Side-chain swaps in a minibinder against the ISPpu7 transposase

The binder covered a patch of strands, loops and helix on the IS21 family transposase ISPpu7 from Hominifimenecus microfluidus, a surface where hydrophobic side chains lay among charged and polar ones. The 68-residue helical binder met it mainly through its second and third helices.

Target sequence: MATNRNNGIEATLLHLSRRPGEQTEVDWAGKTLTLSDSETGENSFAYLFVGVLAYNQYTYAEAFLNMGQENWISAHVNMFQHFQCVTRILVCDNLKTGVIQADKYSTKLNKTYQELAEHYNTAILPARISAPKDKPNAEGAVGLATRWITATVRNKKFFTLQELNQELHFRLKEINSRLFQKKEGSRLQVFLHEEKPFLAPLPSTPYELAQ

Starting binder: MTELQKEVDEKVKQGKSYEEVAREFYDRGIDMLDENPKDASYASRRAVQLLHAAQYALEYYGELEANQ

The two are predicted to dock like this:
């Protein structure tokens, strides 16, 4: 039953691996956050990048003013710096990540995203290769993390991206340090003890987006 | 049809479950990344091909079984 589902391929691949260090799920969150103009009171959107390690649910998040390639790449670099490691596979949504060419079982990435993968020695695997009937209905790690993050900040007003990201970093520490309900430890404790030791260190220099 | 998809089909025809075949291809993808640190371009690209073969095994044969 667990391996014979016709829903999303991402869920099936994640089910195959329960080992530390193998998969990180990354996405732009489905819900936006709000910035307010301090002079006019008008609201604008901020877009949340979320990355979650599949083994331990250790979470990174960062807000941006748009979902462009520069921000997508920057978010990855910052996430890897935060983790101080990179998993072997990055699972992403091909509809939001600038995949140049995709079909059901074959993917091409834009040049920049492929260069990032090569710099960090990781494989980028789009979670869905678009077919209208493919519905990964299970809420993934990114979705769960998004709900926690947005709930913690929804009643606060932010005027700058920096203010928003300072609060997000604080809330990430809370989420990652909170004890699990159904197993021992926290996301951070499990990451430090069971996952990070099995991961290669980062390259000596971070990836730099070509100008 | 890719060469890796043909390999998946042959292994299933030989009697392995599609879940076993998918796990084999997934593990080969992981091994590619671990075993080729000096050639990250090759390792990254080949690993993706192997992971797609694992996806193919799960999705194609999983759909066939679910429709029985």
């Amino acid at each position: 039953m667990a391996t014979n589902r016709n829903n999303g391929i991402e869920a099936t691949l994640l089910h195959l691996s329960r080992r530390p260090g193998e998969q990180t799920e990354v996405d732009w969150a489905g819900k936006t956050l709000t910035l307010s103009d301090s002079e006019t009171g008008e609201n604008s959107f901020a877009y949340l990048f979320v990355g979650v390690l599949a083994y331990n649910q250790y979470t990174y998040a960062e807000a941006f003013l748009n979902m462009g390639q520069e921000n997508w790449i920057s978010a990855h670099v910052n996430m890897f710096q935060h983790f101080q490691c990179v998993t072997r596979i990055l699972v992403c949504d091909n509809l939001k990540t600038g995949v140049i060419q995709a079909d059901k079982y074959s993917t091409k990435l834009n040049k920049t995203y492929q260069e990032l993968a090569e710099h960090y020695n990781t494989a980028i695997l789009p979670a869905r290769i678009s077919a209208p009937k493919d519905k990964p209905n299970a809420e993934g790690a990114v979705g769960l993390a998004t709900r926690w993050i947005t709930a913690t900040v929804r009643n606060k007003k932010f005027f700058t991206l920096q203010e928003l990201n300072q609060e997000l970093h604080f809330r990430l520490k809370e989420i990652n340090s909170r004890l699990f309900q159904k197993k021992e430890g926290s996301r951070l404790q499990v990451f430090l003890h069971e996952e990070k030791p099995f991961l290669a260190p980062l390259p000596s220099t971070p990836y730099e987006l070509a100008q | 049809m890719t060469e890796l998809q043909k390999e998946v089909d042959e292994k299933v025809k030989q009697g392995k479950s599609y879940e076993e075949v998918a796990r084999e291809f997934y593990d080969r993808g992981i091994d590619m990344l671990d075993e080729n640190p000096k050639d990250a371009s090759y390792a990254s690209r080949r690993a993706v091909q192997l992971l797609h073969a694992a996806q193919y095994a799960l999705e194609y044969y999983g759909e066939l079984e679910a429709n029985q």

On the target, Ile89, Ala123 and Leu125 offered nonpolar strand surface, with Leu16 and Tyr105 in loops and charges at Arg19, Glu22, Arg88 and Glu118. All structures and binding outcomes here were predicted by computer, and none was measured. Each variant was made from, and compared with, the best design so far, called the parent. Swaps always refer to binder positions.

Variant 1. Q55K replaced a glutamine in the third helix that lightly touched the target's Leu13, Tyr105 and Leu125 to Ala127. The variant seemed, in the prediction, to bind about as strongly as the parent. The lysine only grazed target Lys104 and Pro126 to Arg128, so one loose set of contacts had apparently been traded for another. The starting design remained the parent.

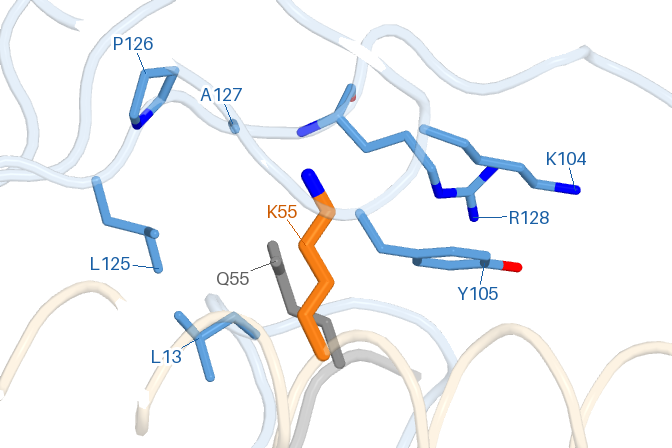
Q55K near target Lys104, Tyr105 and Leu125 to Arg128, with the old side chain gray, the new one orange and target residues blue. These views use one predicted model apiece and draw its polar contacts as dashes; a bond that most other predictions lack is treated as absent in the text.

Variant 2. A43G removed a third-helix methyl group that brushed target Asn121. Predicted binding held steady. Glycine made no lasting contact, while binder Ala40 settled against Asn121 and binder Ser41 lost its hydrogen bond to target Glu118. The methyl probably contributed little, and the swap was not kept.

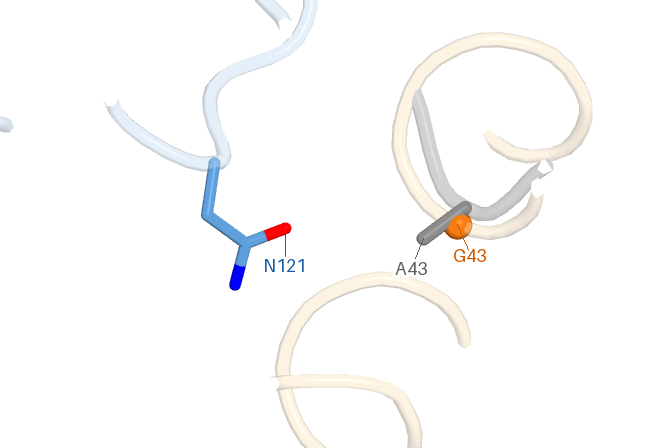
A43G beside target Asn121.

Variant 3. R45S shortened a third-helix arginine that lay against target Gln114 and formed a salt bridge with Glu118. With this swap, modelled binding weakened. Serine held on to neither residue, and binder Leu33 also lost its backbone hydrogen bond to target Asn121. A small neutral side chain was probably a poor match for this acidic spot on the target helix, and the parent stayed.

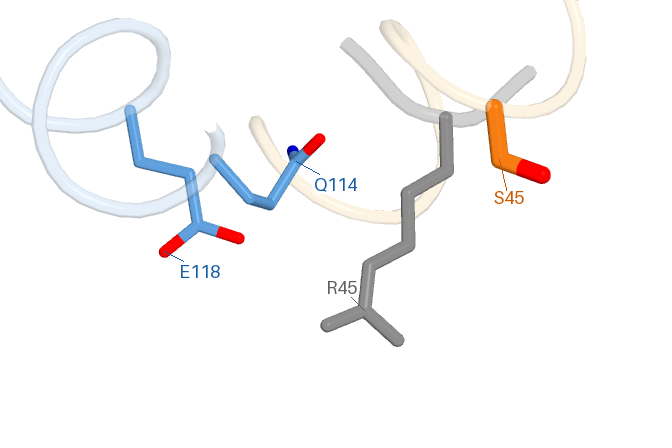
R45S with target Gln114 and Glu118.

Variant 4. Y26R+R45E+A54L changed three sites. Binder Tyr26, in the second helix, had rested against target Leu16, Ser17, Glu22 and Ile89 and hydrogen-bonded to Ser17, Glu22 and Gln23. Arg45 had paired with target Glu118, and Ala54, in the third helix, had grazed Leu13. The variant was predicted to bind far less strongly than the parent and was dropped. The complex could not be modelled reliably, so new contacts were unknown. Losing the aromatic ring and placing an acid near Glu118 were both plausible causes, but neither was isolated.

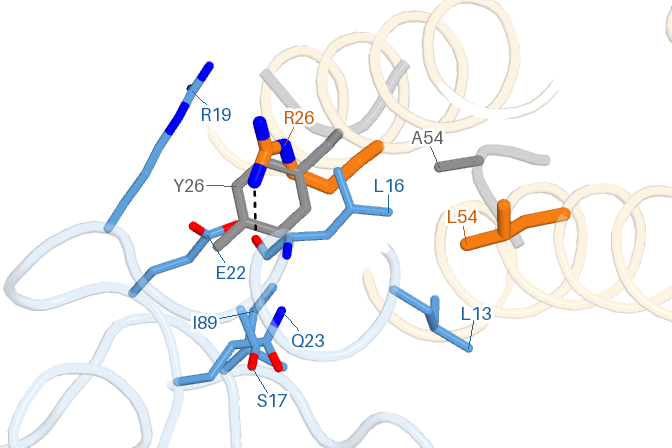
Y26R+A54L among target Leu13, Leu16, Ser17, Arg19, Glu22, Gln23 and Ile89.

Variant 5. P37A replaced a proline in the loop between the second and third helices, at the fringe of target Asn121. Computed binding improved over the parent. Alanine touched Asn121 just as lightly, while binder Glu59 moved away from both target Tyr105 and the like-charged Asp134. The local contacts did not explain the gain, though a more flexible loop may have let the helices seat better. This variant became the parent.

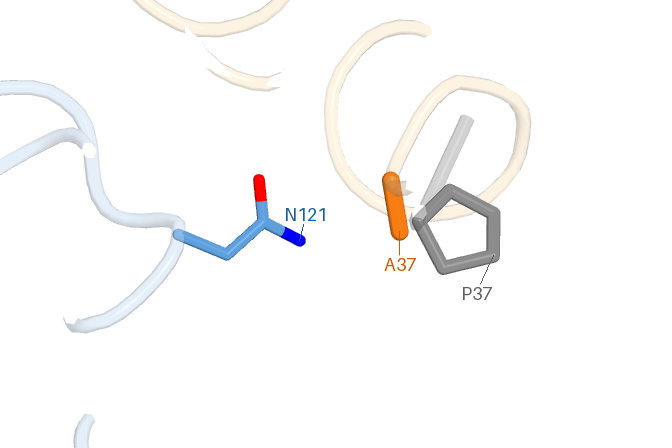
P37A beside target Asn121.

Variant 6. L58M altered a third-helix leucine that sat against target Ala11 and Leu16. With methionine there, predicted binding was essentially unchanged. The new side chain covered the same residues, suggesting that this spot did not require leucine's particular shape. The parent was retained.

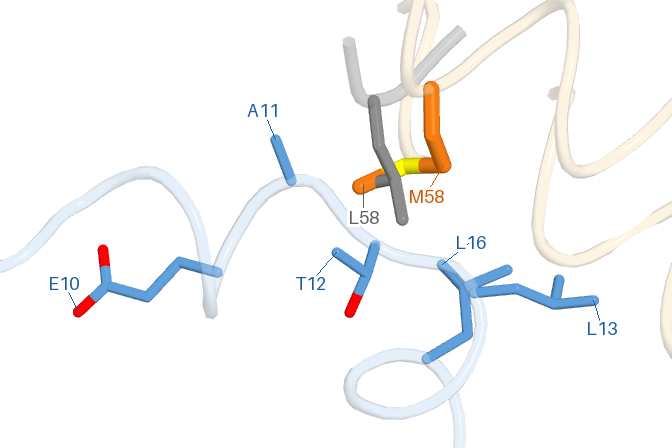
L58M near target Glu10 to Leu13 and Leu16.

Variant 7. R23M replaced a second-helix arginine that leaned on target Leu16 and hydrogen-bonded to its backbone, close to the like-charged Arg18. The variant appeared to match the parent in modelled binding. Methionine kept the Leu16 contact but shed both the hydrogen bond and the repulsion, changes that may have cancelled. It was not carried forward.

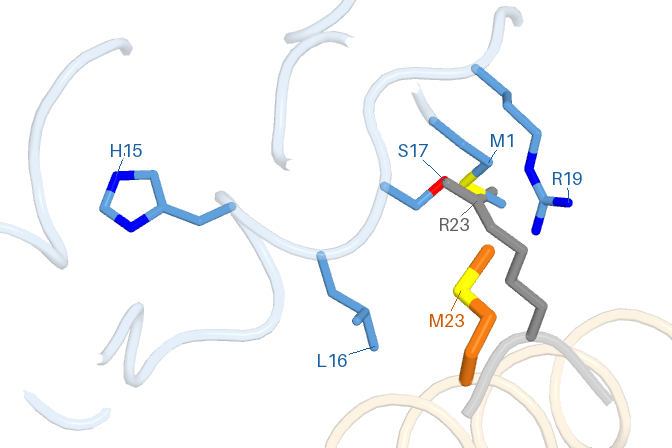
R23M near target His15, Leu16, Ser17 and Arg19.

Variant 8. L58I returned to the leucine lying against target Ala11 and Leu16. Computed binding stayed level with the parent. Isoleucine kept both contacts and added Thr12, so a branch closer to the backbone seemed acceptable but offered no advantage. The parent stayed.

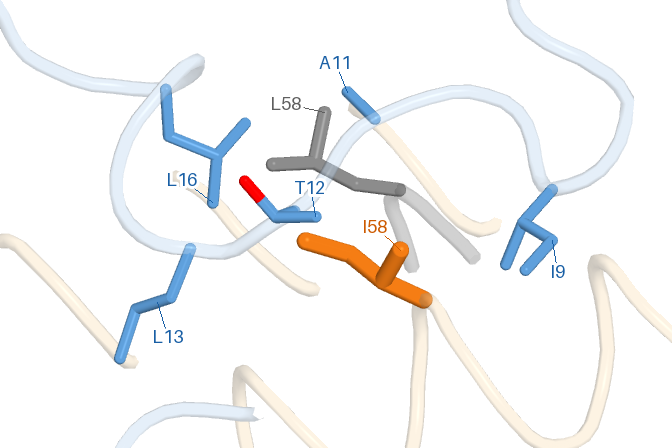
L58I near target Ala11, Thr12, Leu13 and Leu16.

Variant 9. E59V replaced a third-helix glutamate that in this parent only skimmed target Ala11. With the swap, expected binding held steady. Valine nestled against target Ile9, Lys104 and Tyr105, but binder Ser44 lost a hydrogen bond to target Gln114. The added nonpolar contact may have been offset elsewhere, and the swap was set aside.

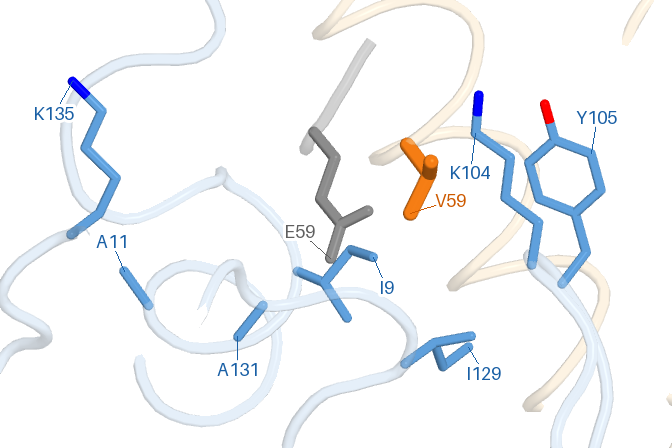
E59V near target Ile9, Ala11, Lys104 and Tyr105.

Variant 10. E19Q neutralized a second-helix glutamate with no lasting target contact. The variant was predicted to bind about as well as the parent. Glutamine also stayed clear of the target, which suggested that this charge mattered little to the interface. The parent was unchanged.

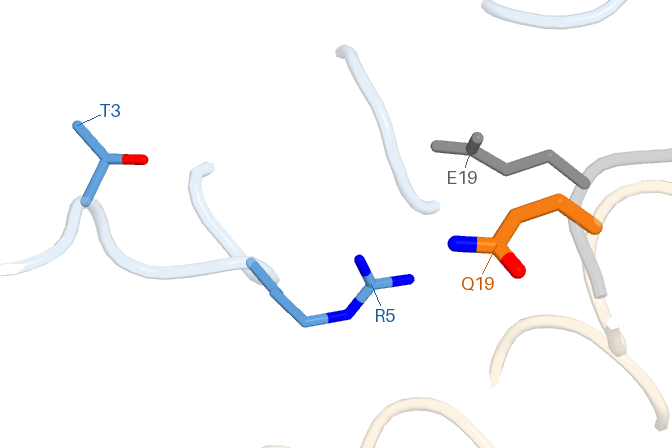
E19Q with target Thr3 and Arg5.

Variant 11. V48T put a hydroxyl in place of one methyl on a third-helix valine that rested on target Ala123. Modelled binding improved over the parent. Threonine hydrogen-bonded to the backbone of target Ile124, and binder Gln5 gained a bond to the backbone of Tyr105. Exposed strand backbone offers polar groups that valine cannot satisfy, and threonine probably supplied a partner with little change in size. This variant, carrying P37A+V48T, became the parent.

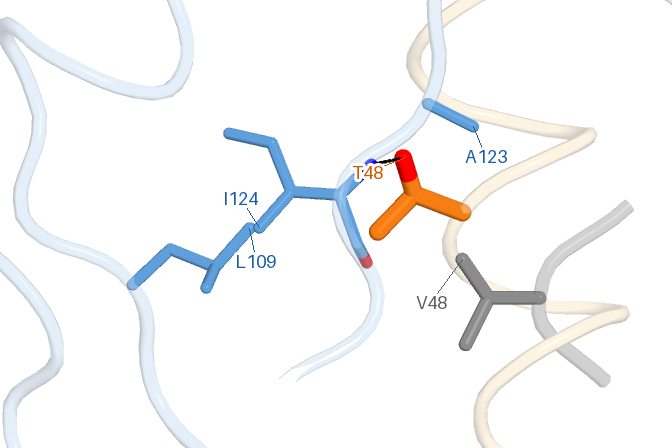
V48T with target Leu109, Ala123 and Ile124.

Variant 12. E20V+L33I+R45H combined three swaps. Binder Glu20 had no regular target contact. Leu33, in the second helix, lay against target Arg88, Asn121 and Thr122, with a backbone hydrogen bond to Asn121. Arg45 now rested against target Glu118 without a salt bridge. With these swaps, predicted binding held steady. Val20 stayed off the target, Ile33 reproduced the leucine's contacts, and His45 brushed Gln114 and Glu118. Arginine therefore seemed dispensable in this setting, although the other swaps could have masked a cost. None was kept.

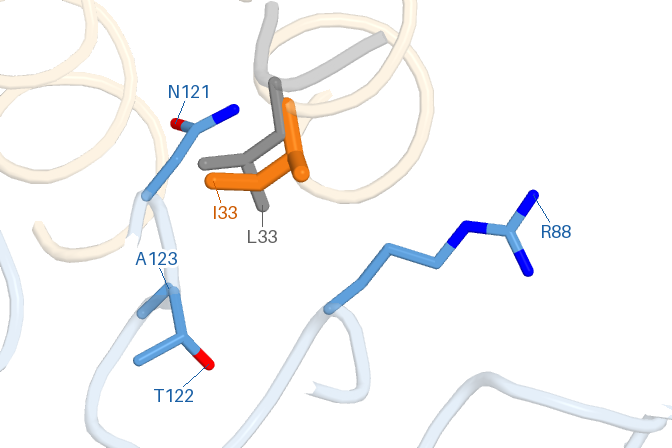
L33I against target Arg88, Asn121, Thr122 and Ala123.

Variant 13. Y26M replaced the tyrosine that in this parent lay against target Leu13, Glu22 and Ile89 and hydrogen-bonded to Glu22 and Gln23. The variant seemed to bind less strongly than the parent in the model. Methionine made only glancing contacts, and the bond from binder Thr48 to target Ile124 disappeared as well. This partly polar site probably needed both a broad ring and a hydroxyl, so Tyr26 was retained.

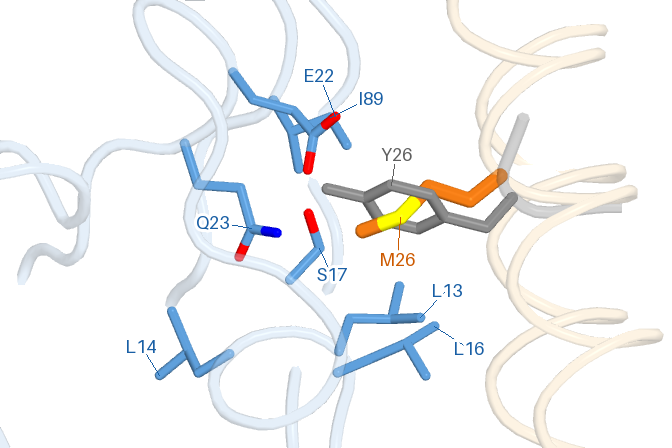
Y26M near target Leu16, Glu22, Gln23 and Ile89.

Variant 14. L58V shortened a leucine that by now had no consistent target contact. Computed binding was level with the parent. Valine lightly touched target Ala11, Thr12 and Leu13. Together with the methionine and isoleucine results, this suggested a permissive position at the rim. The parent stayed.

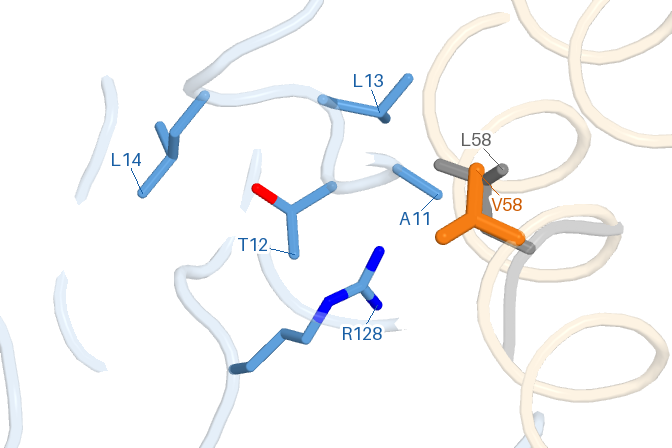
L58V near target Ala11 to Leu14.

Variant 15. A54W put a large indole ring on a third-helix alanine that had no stable contact in this parent. With the swap, predicted binding weakened. Tryptophan reached target Leu125, but binder His52 lost its contact with target Leu109. The added bulk may have disturbed how the helix sat, at a cost greater than the new contact repaid. Ala54 was retained.

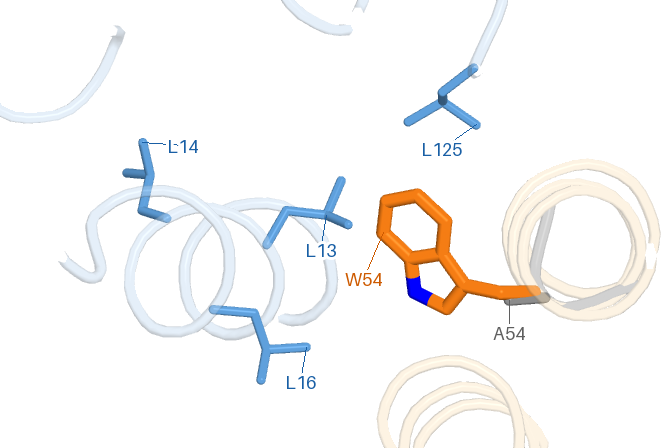
A54W with target Leu13, Leu14, Leu16 and Leu125.

Variant 16. Y26L+H52A+E59N altered three contacting residues. Binder Tyr26 had held target Leu13, Glu22, Gln23 and Ile89. His52, in the third helix, had lain against target Thr107, Leu109 and Pro126 and bonded to the Ile124 backbone. Glu59 had touched target Tyr105 and formed a salt bridge with Arg128. The variant was expected to bind less strongly than the parent. Leu26 met Leu16 and Ile89 without hydrogen bonds, Ala52 lost hold of the target, and Asn59 only grazed Arg128. The lost polar bonds probably mattered, but the cost could not be assigned to one swap. The variant was dropped.

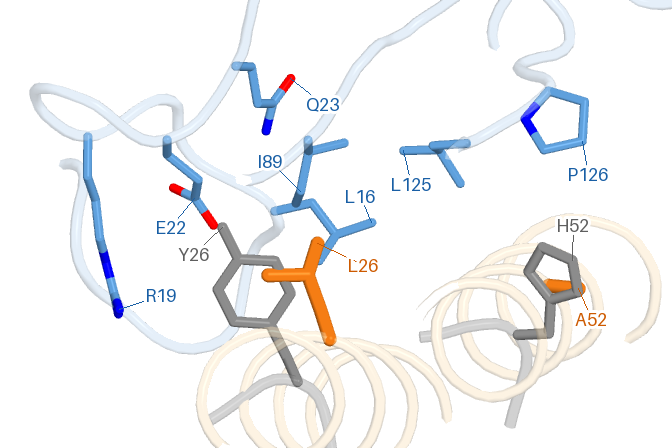
Y26L+H52A with target Leu16, Glu22, Gln23, Ile89, Leu125 and Pro126.

Variant 17. R23F replaced the second-helix arginine, which in this parent just reached target Glu10. Modelled binding deteriorated. Phenylalanine lay against target Leu16, as methionine had done without penalty in an earlier parent, so the contacts did not explain the loss. A rigid ring may have suited this spot less well than a flexible chain. Arg23 stayed.

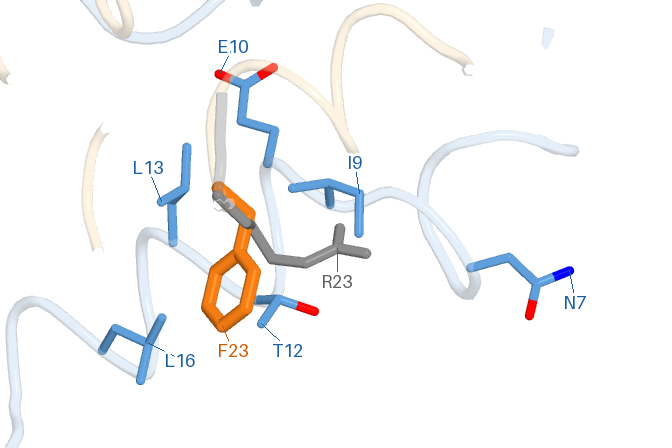
R23F near target Glu10, Leu13 and Leu16.

Variant 18. A40P+Q55K+L58V made three changes in the third helix. Binder Ala40 had rested on target Asn121, Gln55 had lain against Leu125 and bonded to the Pro126 backbone, and Leu58 had no lasting contact. With these swaps, predicted binding improved. Pro40 stayed on Asn121, Lys55 lay along Leu125 and Pro126, and Val58 brushed Leu13. Binder Leu33 and Leu51 both gained contact with target Ala123, suggesting a closer fit over the strand. Proline may have stiffened the start of the helix. However, A40P was never tested alone, and although Q55K and L58V had each been neutral singly, the gain could be credited only to the combination. All three were kept.

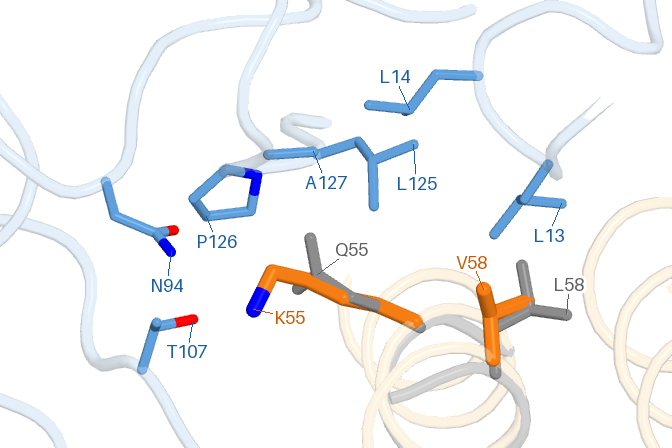
Q55K+L58V near target Leu13, Leu14, Thr107, Leu125 and Pro126.

The best design overall carried P37A+A40P+V48T+Q55K+L58V. It was predicted to bind far better than the starting design, and its interface was modelled with confidence.

Final binder: MTELQKEVDEKVKQGKSYEEVAREFYDRGIDMLDENAKDPSYASRRATQLLHAAKYAVEYYGELEANQ

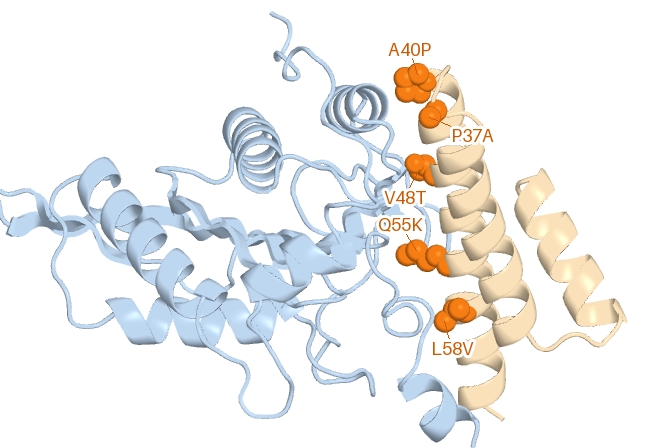
The final complex, with the target pale blue, the binder pale orange and side chains that differ from the start as orange spheres.

The predictions favored a binder that covered the target's nonpolar strand surface while satisfying the polar groups around it. The clearest preferences were tyrosine at binder position 26, lying on target Ile89 and bonding to Glu22 and Gln23, and threonine at 48, bonding to the Ile124 backbone. Binder His52 and Ser44 also hydrogen-bonded to target backbone, Ile30, Leu33 and Leu51 supplied hydrophobic cover, and Asp27 and Asp34 paired with target Arg19 and Arg88, although none of these was tested alone.

Opposite target Glu118, the predictions favored arginine over serine at binder position 45, with histidine tolerated in one combination. They also favored alanine at loop position 37, and Pro40, Lys55 and Val58 as a set, while position 58 accepted every medium-sized nonpolar residue tried. They argued against giving up Tyr26, shrinking Arg45 to serine, or adding aromatic bulk at 23 or 54, where new hydrophobic contact came with weaker predicted binding.